# A minibinder against a PaaI family thioesterase

The target was a PaaI family thioesterase from Paracoccaceae.

Target sequence: MQIDRDRPDGSAAVSMAVTEDHTNRHGNMHGGLIATVLDTAMGATASLVKGDRGEIPFSTISLTVNYLAPMPLGTITATARVLGGGYKTVFIEGEARSGDGTLVAQATGTFKRAPM

Starting binder: SLSKSDEVLLWYPENFLRGLGRVFLKAGYTKEEIKRLLRGQAAGVKNPEIRERLYRFIEELIKEMNQ

This is the structural model for those sequences.
Amino acid sequence: MQIDRDRPDGSAAVSMAVTEDHTNRHGNMHGGLIATVLDTAMGATASLVKGDRGEIPFSTISLTVNYLAPMPLGTITATARVLGGGYKTVFIEGEARSGDGTLVAQATGTFKRAPM
Amino acid sequence: SLSKSDEVLLWYPENFLRGLGRVFLKAGYTKEEIKRLLRGQAAGVKNPEIRERLYRFIEELIKEMNQ
């Protein structure tokens, strides 16, 4: 896995290689794995933008995922942006893309400041 | 030993591995397969102290499966 926290826009990106070990019997990446990649990118972005520049983690309250296209073998990358919120609770949008730029999934979620 | 800043650096990798592990378990993967696949993700982490902490975290996750 790669968790990139040094992006110019202040967001996080999460990527992983997708092999046959990550696919169902139809050759498609498990939707739960796609959701996990999105959840991590969205939470890490919340932390960077709203959590003292990454020193305070944010925990997931809710995550809604729209699966838009199959994920082929290769690299999946999730990115995220803050939609809004306050000190304790933030609303995040995430996008997961294959290596050719295809939007594989989109998510929205609510994240809360972890008690640290 | 790791500092407090390094402990924050573990939060997202550990949460990612926990999430992947839950999906693999629900999908019927064996503990041996899950351990191998999670260790494959941790191996990409460049910081060797973080990587070794993640390997130990994976051992804990596997021990707790199928309770």

Every structure and outcome described here is a model's prediction, and none was tested by experiment.

## The middle of helix 1 and the target's N-terminus

Together, the binder changes Leu20→Trp, Tyr29→Phe, Gln41→Lys and Gly44→Ala likely disfavored complex formation strongly. No reliable complex emerged, so the cause was unclear. In the incumbent, the best design so far, Leu20 lay against target Leu33 and Thr36, where an indole may not fit. Tyr29 hydrogen-bonded to target His30 and the Asp21 backbone, and phenylalanine has no hydroxyl to offer them.

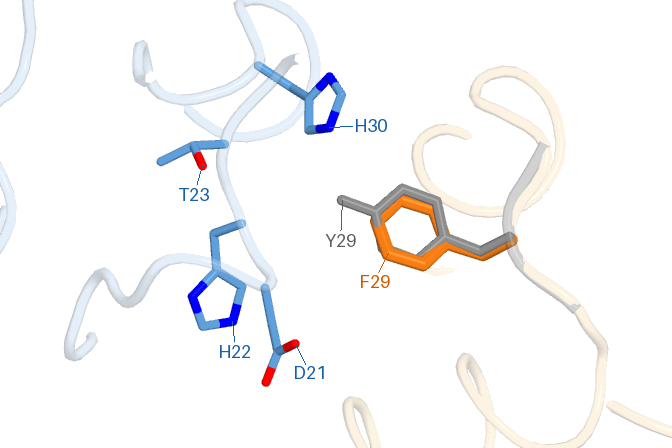
Tyr29→Phe laid onto the earlier pose near target Asp21, His22, Thr23 and His30, with the old side chain gray, the new one orange and target residues blue. Only one of the repeated predictions is pictured each time, with dashes for its possible hydrogen bonds; the text goes by what most predictions agree on, which may be fewer bonds.

The binder bearing Leu9→Ala and Gly44→Ser was predicted to engage the target about as tightly as the incumbent, which stayed. Either residue at position 9 only grazed target Arg5. On helix 2, Ser44 traded glycine's hydrogen bond with target Gln2 for one to the Met1 backbone, perhaps an even exchange.

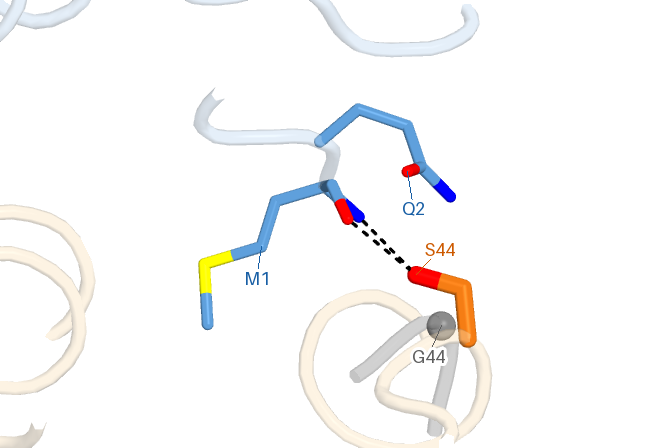
Gly44→Ser beside target Met1 and Gln2.

The mutant with Phe16→Leu, Leu20→Met, Leu37→Met and Gln41→Leu was predicted to bind far worse. Phe16 had spanned a largely nonpolar patch of target Met1, Val14, Thr36, Val37 and Thr40, and leucine no longer reached Val14 or Thr40. Leu41 kept the main-chain pairing with target Met1 but lost glutamine's side-chain hydrogen bond. Either loss could have contributed.

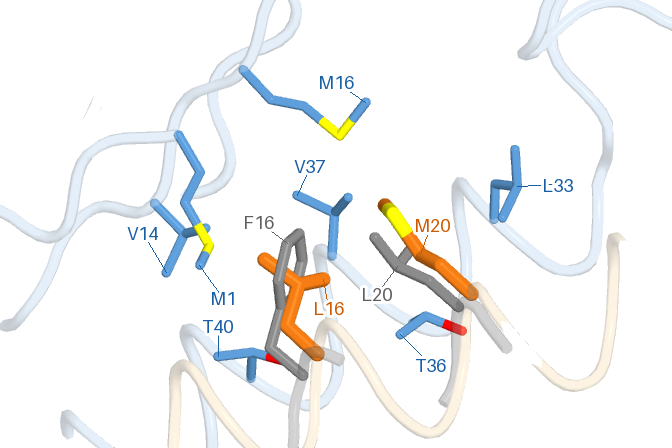
Phe16→Leu and Leu20→Met among target Met1, Val14, Met16, Leu33, Thr36, Val37 and Thr40.

Trp11→Phe with Val23→Ile likely weighed heavily against complex formation, and the model found no convincing placement. Trp11 had rested on target Pro57, and Val23 on target Gly32 and Leu33. Glycine lets a neighboring helix come close, so even an extra methyl group might have crowded that spot.

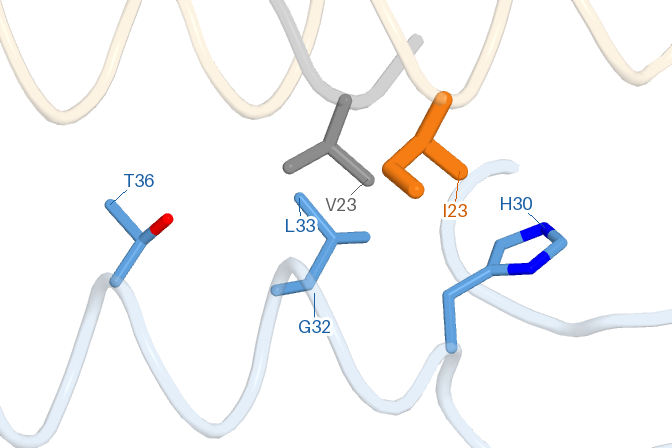
Val23→Ile near target His30, Gly32, Leu33 and Thr36.

The binder bearing Phe16→Val and Gly19→Ser was expected to engage the target much less tightly than the incumbent, and its position was unresolved. Valine is too short to cover the patch beneath Phe16 and is a poorer helix former. Serine also added bulk where Gly19 had skimmed target Thr36.

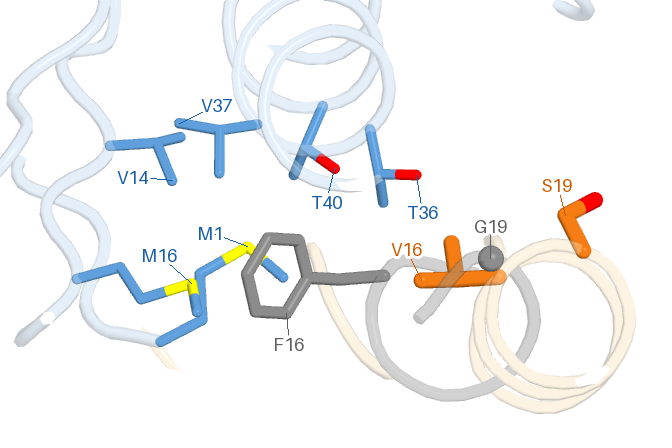
Phe16→Val and Gly19→Ser facing target Met1, Val14, Met16, Thr36, Val37 and Thr40.

The Ala27→Val, Gln41→Arg mutant bound far worse in the prediction, again without a dependable pose. Ala27 had only brushed target His30, whereas Gln41 had hydrogen-bonded to the target's Met1 backbone and leaned on its Met16. A long, charged side chain may have suited that site less than a neutral amide.

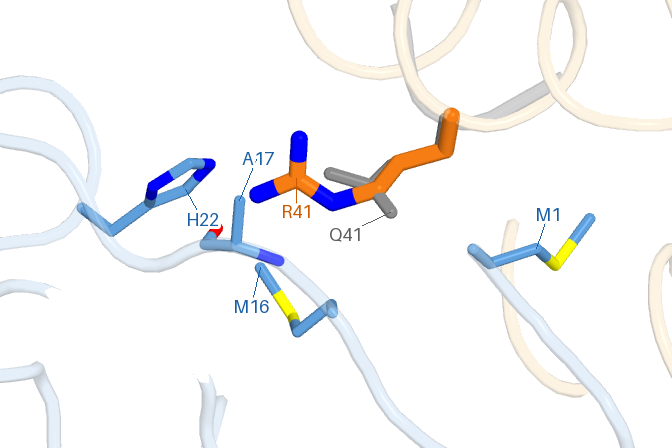
Gln41→Arg laid onto the earlier pose beside target Met1, Met16, Ala17 and His22.

Tyr12→Phe with Val23→Phe likely made complex formation much less favorable. Tyr12 had hydrogen-bonded to the backbone of target Gly43 and Phe58. Without the hydroxyl those bonds vanished, and the ring left target Pro57 for Arg5 and Leu48, suggesting that the hydroxyl had fixed it in place. Phe23 added contact with target His30, but binder Tyr29 lost its hydrogen bond there.

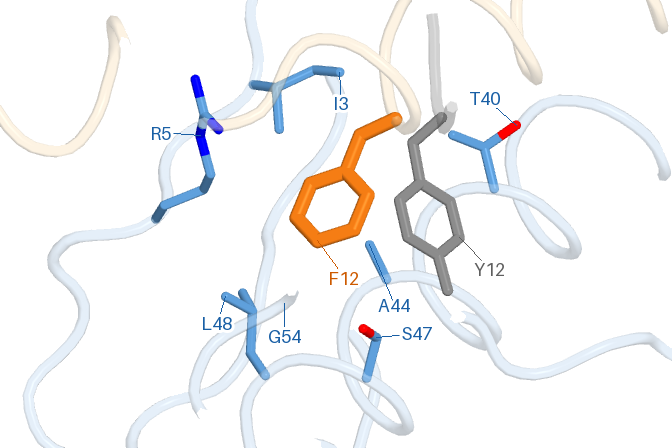
Tyr12→Phe among target Ile3, Arg5, Thr40, Ala44, Ser47, Leu48 and Gly54.

## The length of helix 1 and its flanks

The binder bearing Ser5→Ala, Leu20→Ala, Ala27→His and Gly44→Ala was predicted to engage the target more tightly and became the incumbent. His27 settled against target His30, and Ala44 met target Met1 while keeping the backbone bond to Gln2. Ala20 gave up most of leucine's contact. Around Ala5, binder Lys4 reached target Glu55 and binder Asp6 formed a salt bridge with target Arg5. Helix 1 may have seated better, though no single change could be credited.

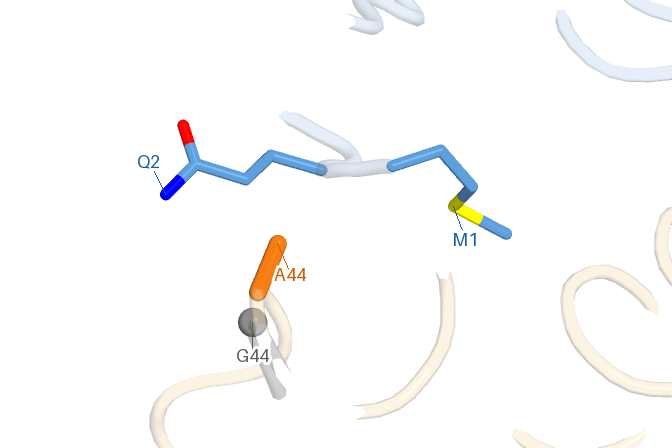
Gly44→Ala next to target Met1 and Gln2.

The mutant combining Ala5→Gly, Asp6→Glu, Tyr12→Lys and Gln41→Tyr was predicted to bind far worse, and could not be placed with confidence. Lysine could hardly reproduce Tyr12's ring contacts and its hydrogen bonds to target Gly43, Ser47 and Phe58. The Gln41 amide was gone too, and glycine may have loosened the helix.

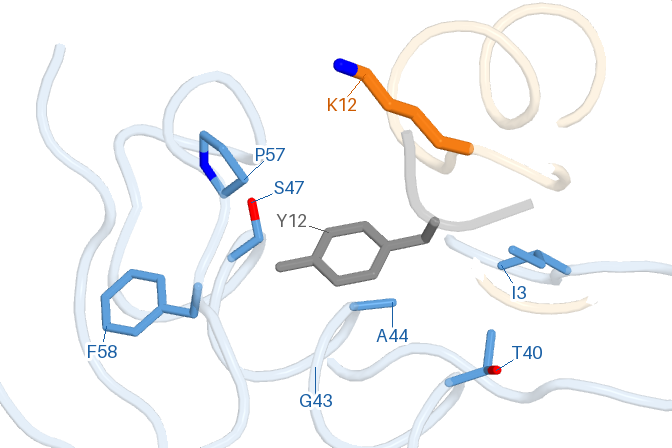
Tyr12→Lys near target Ile3, Thr40, Gly43, Ala44, Ser47, Pro57 and Phe58.

Trp11→Ile with Pro13→Ala likely favored complex formation, and both were carried into a new incumbent. Ile11 kept target Pro57 and added Met116, which binder Glu7 and Val8 now also reached. Ala13 made less contact with target Met1 and Ile3 than proline had, but it restored a backbone NH and probably steadied helix 1. The two contributions were not separated.

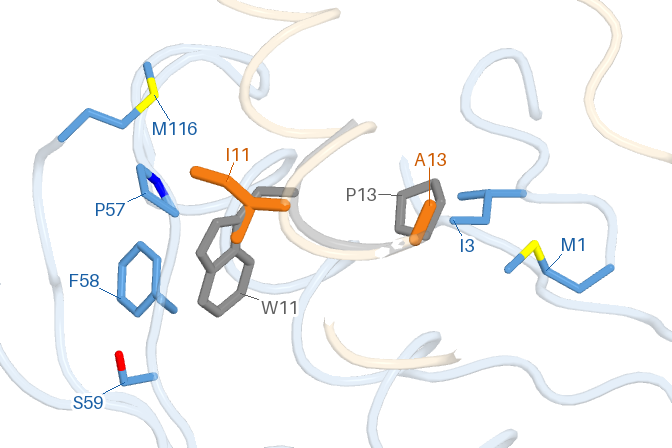
Trp11→Ile and Pro13→Ala with target Met1, Ile3, Pro57, Phe58, Ser59 and Met116.

## The first turns of helix 1 and the patch around target Asp21

The binder bearing Ala5→Arg and Arg36→Pro was expected to engage the target about as tightly as the incumbent, which was kept. The new arginine hydrogen-bonded to the backbone of target Arg53 but sat near the like charge of target Arg5. On helix 2, Pro36 gave up the salt bridge to target Asp21 at no evident net cost.

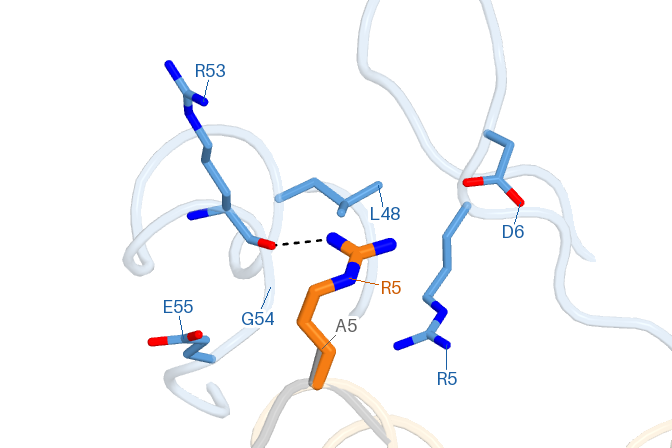
Ala5→Arg among target Arg5, Asp6, Leu48, Arg53, Gly54 and Glu55.

The mutant with Val8→Ile, Leu9→Thr, Ile11→Val and Phe24→Tyr was predicted to bind worse. Val8 had nestled along the target's Gly54–Pro57 loop and against Met116, whereas isoleucine kept only Gly54 and Glu55. Thr9 drew back from target Ile3 and Arg5, and Val11 lost steady contact. A new hydrogen bond from Tyr24 to target His22 apparently did not compensate.

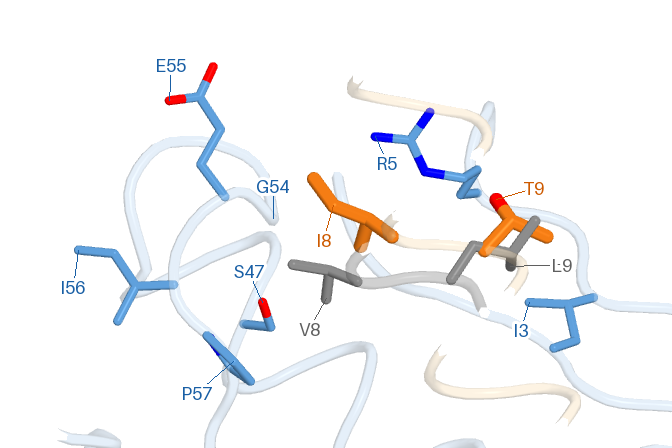
Val8→Ile and Leu9→Thr beside target Ile3, Arg5, Ser47 and Gly54 through Pro57.

Ala5→Ile with Arg36→Lys likely left complex formation about unaffected, and the incumbent stood. Ile5 retained the backbone hydrogen bond to target Arg5, which needs no particular side chain, and touched target Glu55. Lys36 kept the charge but not the bridge to target Asp21, again suggesting that this ion pair was dispensable.

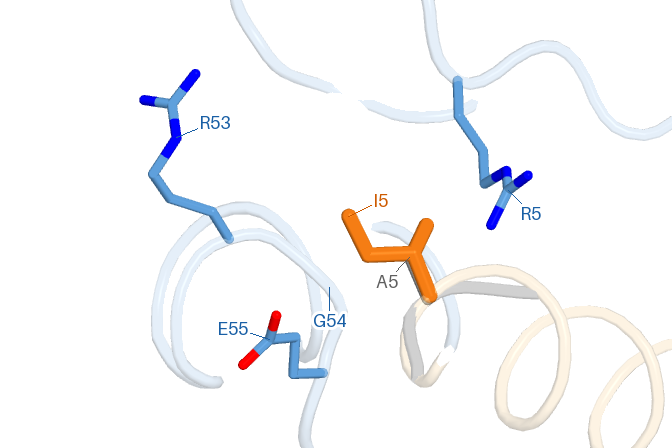
Ala5→Ile near target Arg5, Arg53, Gly54 and Glu55.

The binder bearing Val8→Leu, Leu9→Gln, Tyr12→Val and Lys46→Arg was predicted to engage the target far less tightly than the incumbent. Val12 touched target Ile3 and Ala44 but made none of tyrosine's hydrogen bonds. Leu8 slid toward target Leu48, away from Pro57 and Met116, while positions 9 and 46 offered little contact. Losing the tyrosine was a plausible main cause.

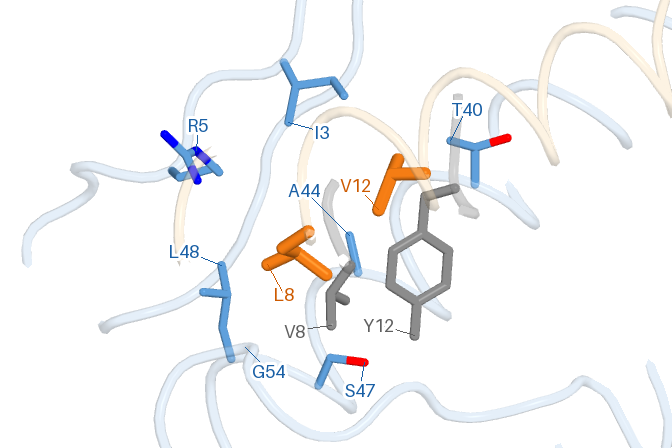
Tyr12→Val and Val8→Leu among target Ile3, Arg5, Thr40, Ala44, Ser47, Leu48 and Gly54.

The mutant carrying Lys4→Tyr, Asp6→Glu, Glu7→Leu and Phe16→Arg bound far worse in the model, which gave no trustworthy arrangement. Arginine would have brought a charge to the nonpolar patch around target Val14 and Val37, probably at a steep desolvation cost. The other changes altered residues that had met target Glu55, Arg5 and Met116.

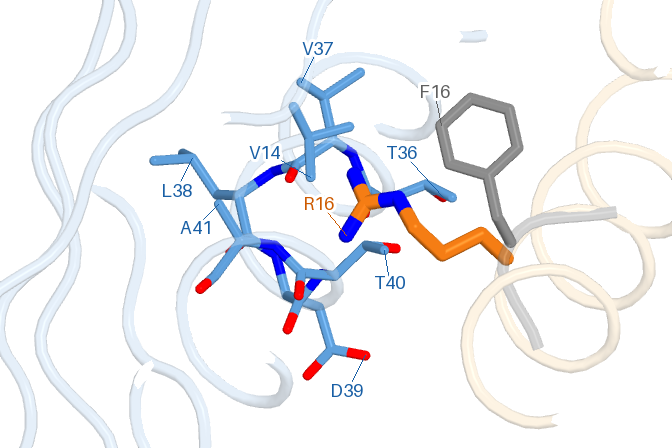
Phe16→Arg laid onto the earlier pose near target Val14 and Thr36 through Ala41.

Together, Val8→Asn, Ala13→Met, Leu17→Val and Leu37→Tyr likely disfavored complex formation by a wide margin. Asn8 hydrogen-bonded to target Ser47 and the Gly54 backbone, but binder positions 7, 8 and 11 all let go of target Met116. Met13 lay on target Met1 and Ile3, while Val17 fell short of Met1. The new polar bonds may not have repaid the lost nonpolar contact.

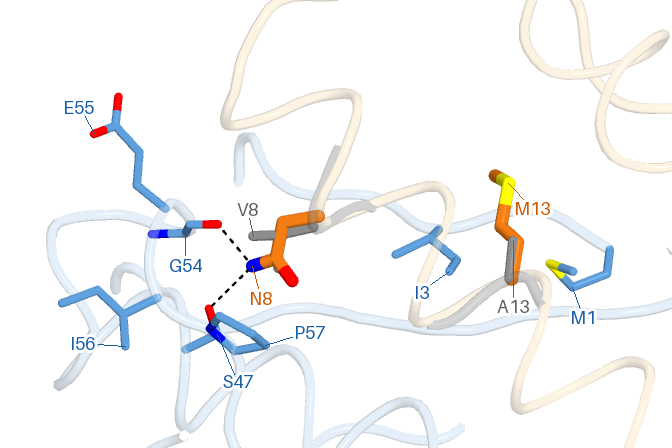
Val8→Asn and Ala13→Met with target Met1, Ile3, Ser47 and Gly54 through Pro57.

The binder bearing Leu9→Arg, Ala13→Met, Arg36→Ile and Leu37→Asn was expected to engage the target less tightly than the incumbent. Arg9 left target Ile3 and lay close to target Arg5, where the charges probably repelled. Asn37 swapped contact with target Asp21 for a hydrogen bond to His22, and binder Tyr12 lost its bond to target Ser47.

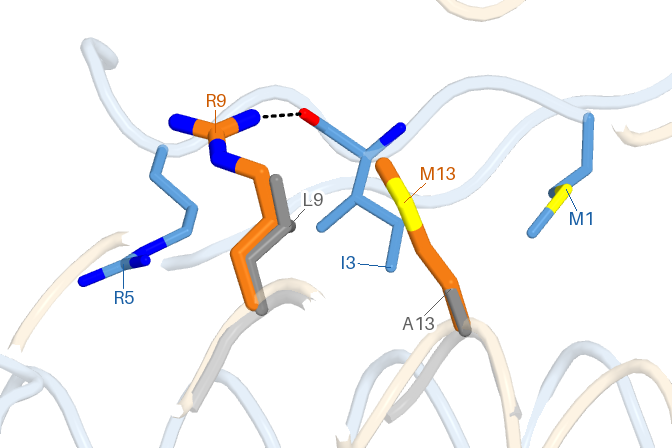
Leu9→Arg and Ala13→Met beside target Met1, Ile3 and Arg5.

The mutant with Leu9→Tyr, Leu17→Phe, Arg36→Tyr and Leu37→Phe was predicted to bind worse. The rings at 9, 17 and 37 met the same target residues as the leucines had, so their contacts explained little. Their bulk may have disturbed neighbors, since binder Tyr29 no longer rested on target Asp21 and His30, nor binder Ala44 on target Met1.

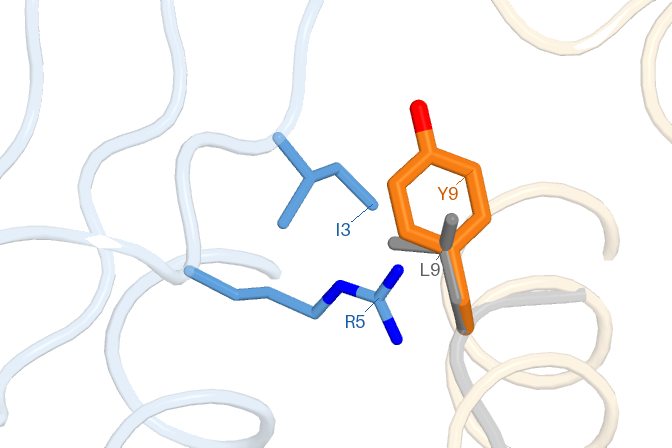
Leu9→Tyr against target Ile3 and Arg5.

Val8→Thr, Val23→Thr, His27→Ala and Ala44→Gly together likely made little difference to complex formation, and were not adopted. Threonine is close to valine in shape. Thr23 kept target His30, Gly32 and Leu33, while Thr8 lost target Met116 but hydrogen-bonded to the Gly54 and Glu55 backbone. Those bonds may have offset the thinner contacts at 27 and 44, or His27 and Ala44 may have mattered little.

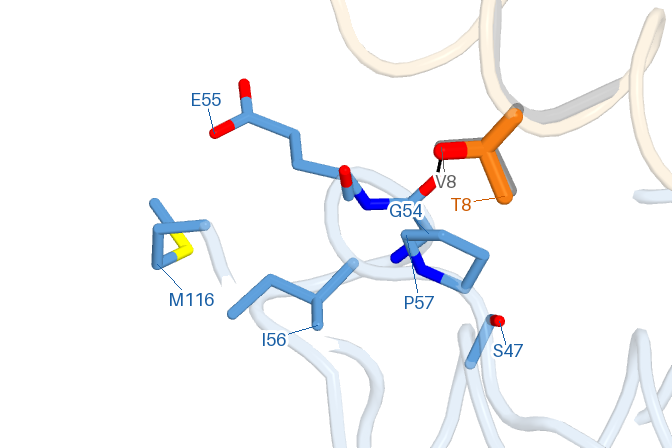
Val8→Thr near target Ser47, Gly54 through Pro57, and Met116.

## The interface as a whole

The best design carried Ser5→Ala, Trp11→Ile, Pro13→Ala, Leu20→Ala, Ala27→His and Gly44→Ala. It was predicted to bind far better than the starting binder, with a confidently modelled interface.

Final sequence: SLSKADEVLLIYAENFLRGAGRVFLKHGYTKEEIKRLLRGQAAAVKNPEIRERLYRFIEELIKEMNQ

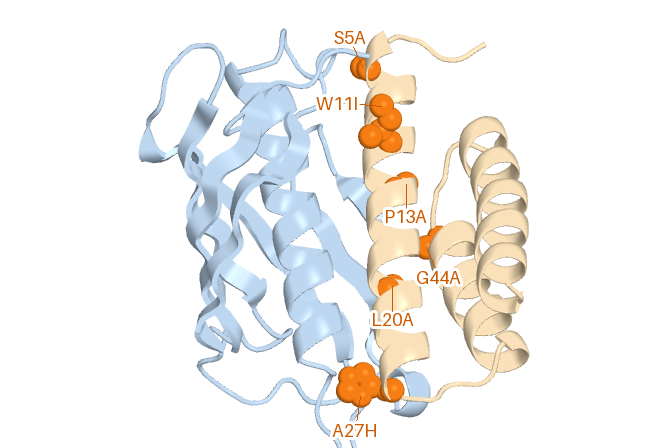
The final complex, with the target pale blue, the binder pale orange and side chains that differ from the start as orange spheres.

Because changes came in groups, the preferences at individual positions are inferences. The predictions favored an interface carried by binder Tyr12, whose ring and hydroxyl suited the site around target Gly43, Ser47 and Phe58; Phe16, covering the nonpolar patch around target Val14 and Val37; and Gln41, hydrogen-bonding to the target's Met1 backbone. Every mutant that replaced one of these was predicted to bind far worse.

Around them, the predictions favored compact side chains: valine or threonine at binder positions 8 and 23, isoleucine at 11 against target Pro57 and Met116, alanine at 13 and 20, and a small residue at 44. They also supported keeping Tyr29 beside target Asp21 and His30, and leucine at 17 and 37. Positions 5 and 36 appeared tolerant.

The features to avoid, by the same predictions, were added bulk at 8, 20 and 23, a charge at 12 or 16, a positive charge at 9 beside target Arg5, and large rings introduced simply to enlarge contacts that already existed.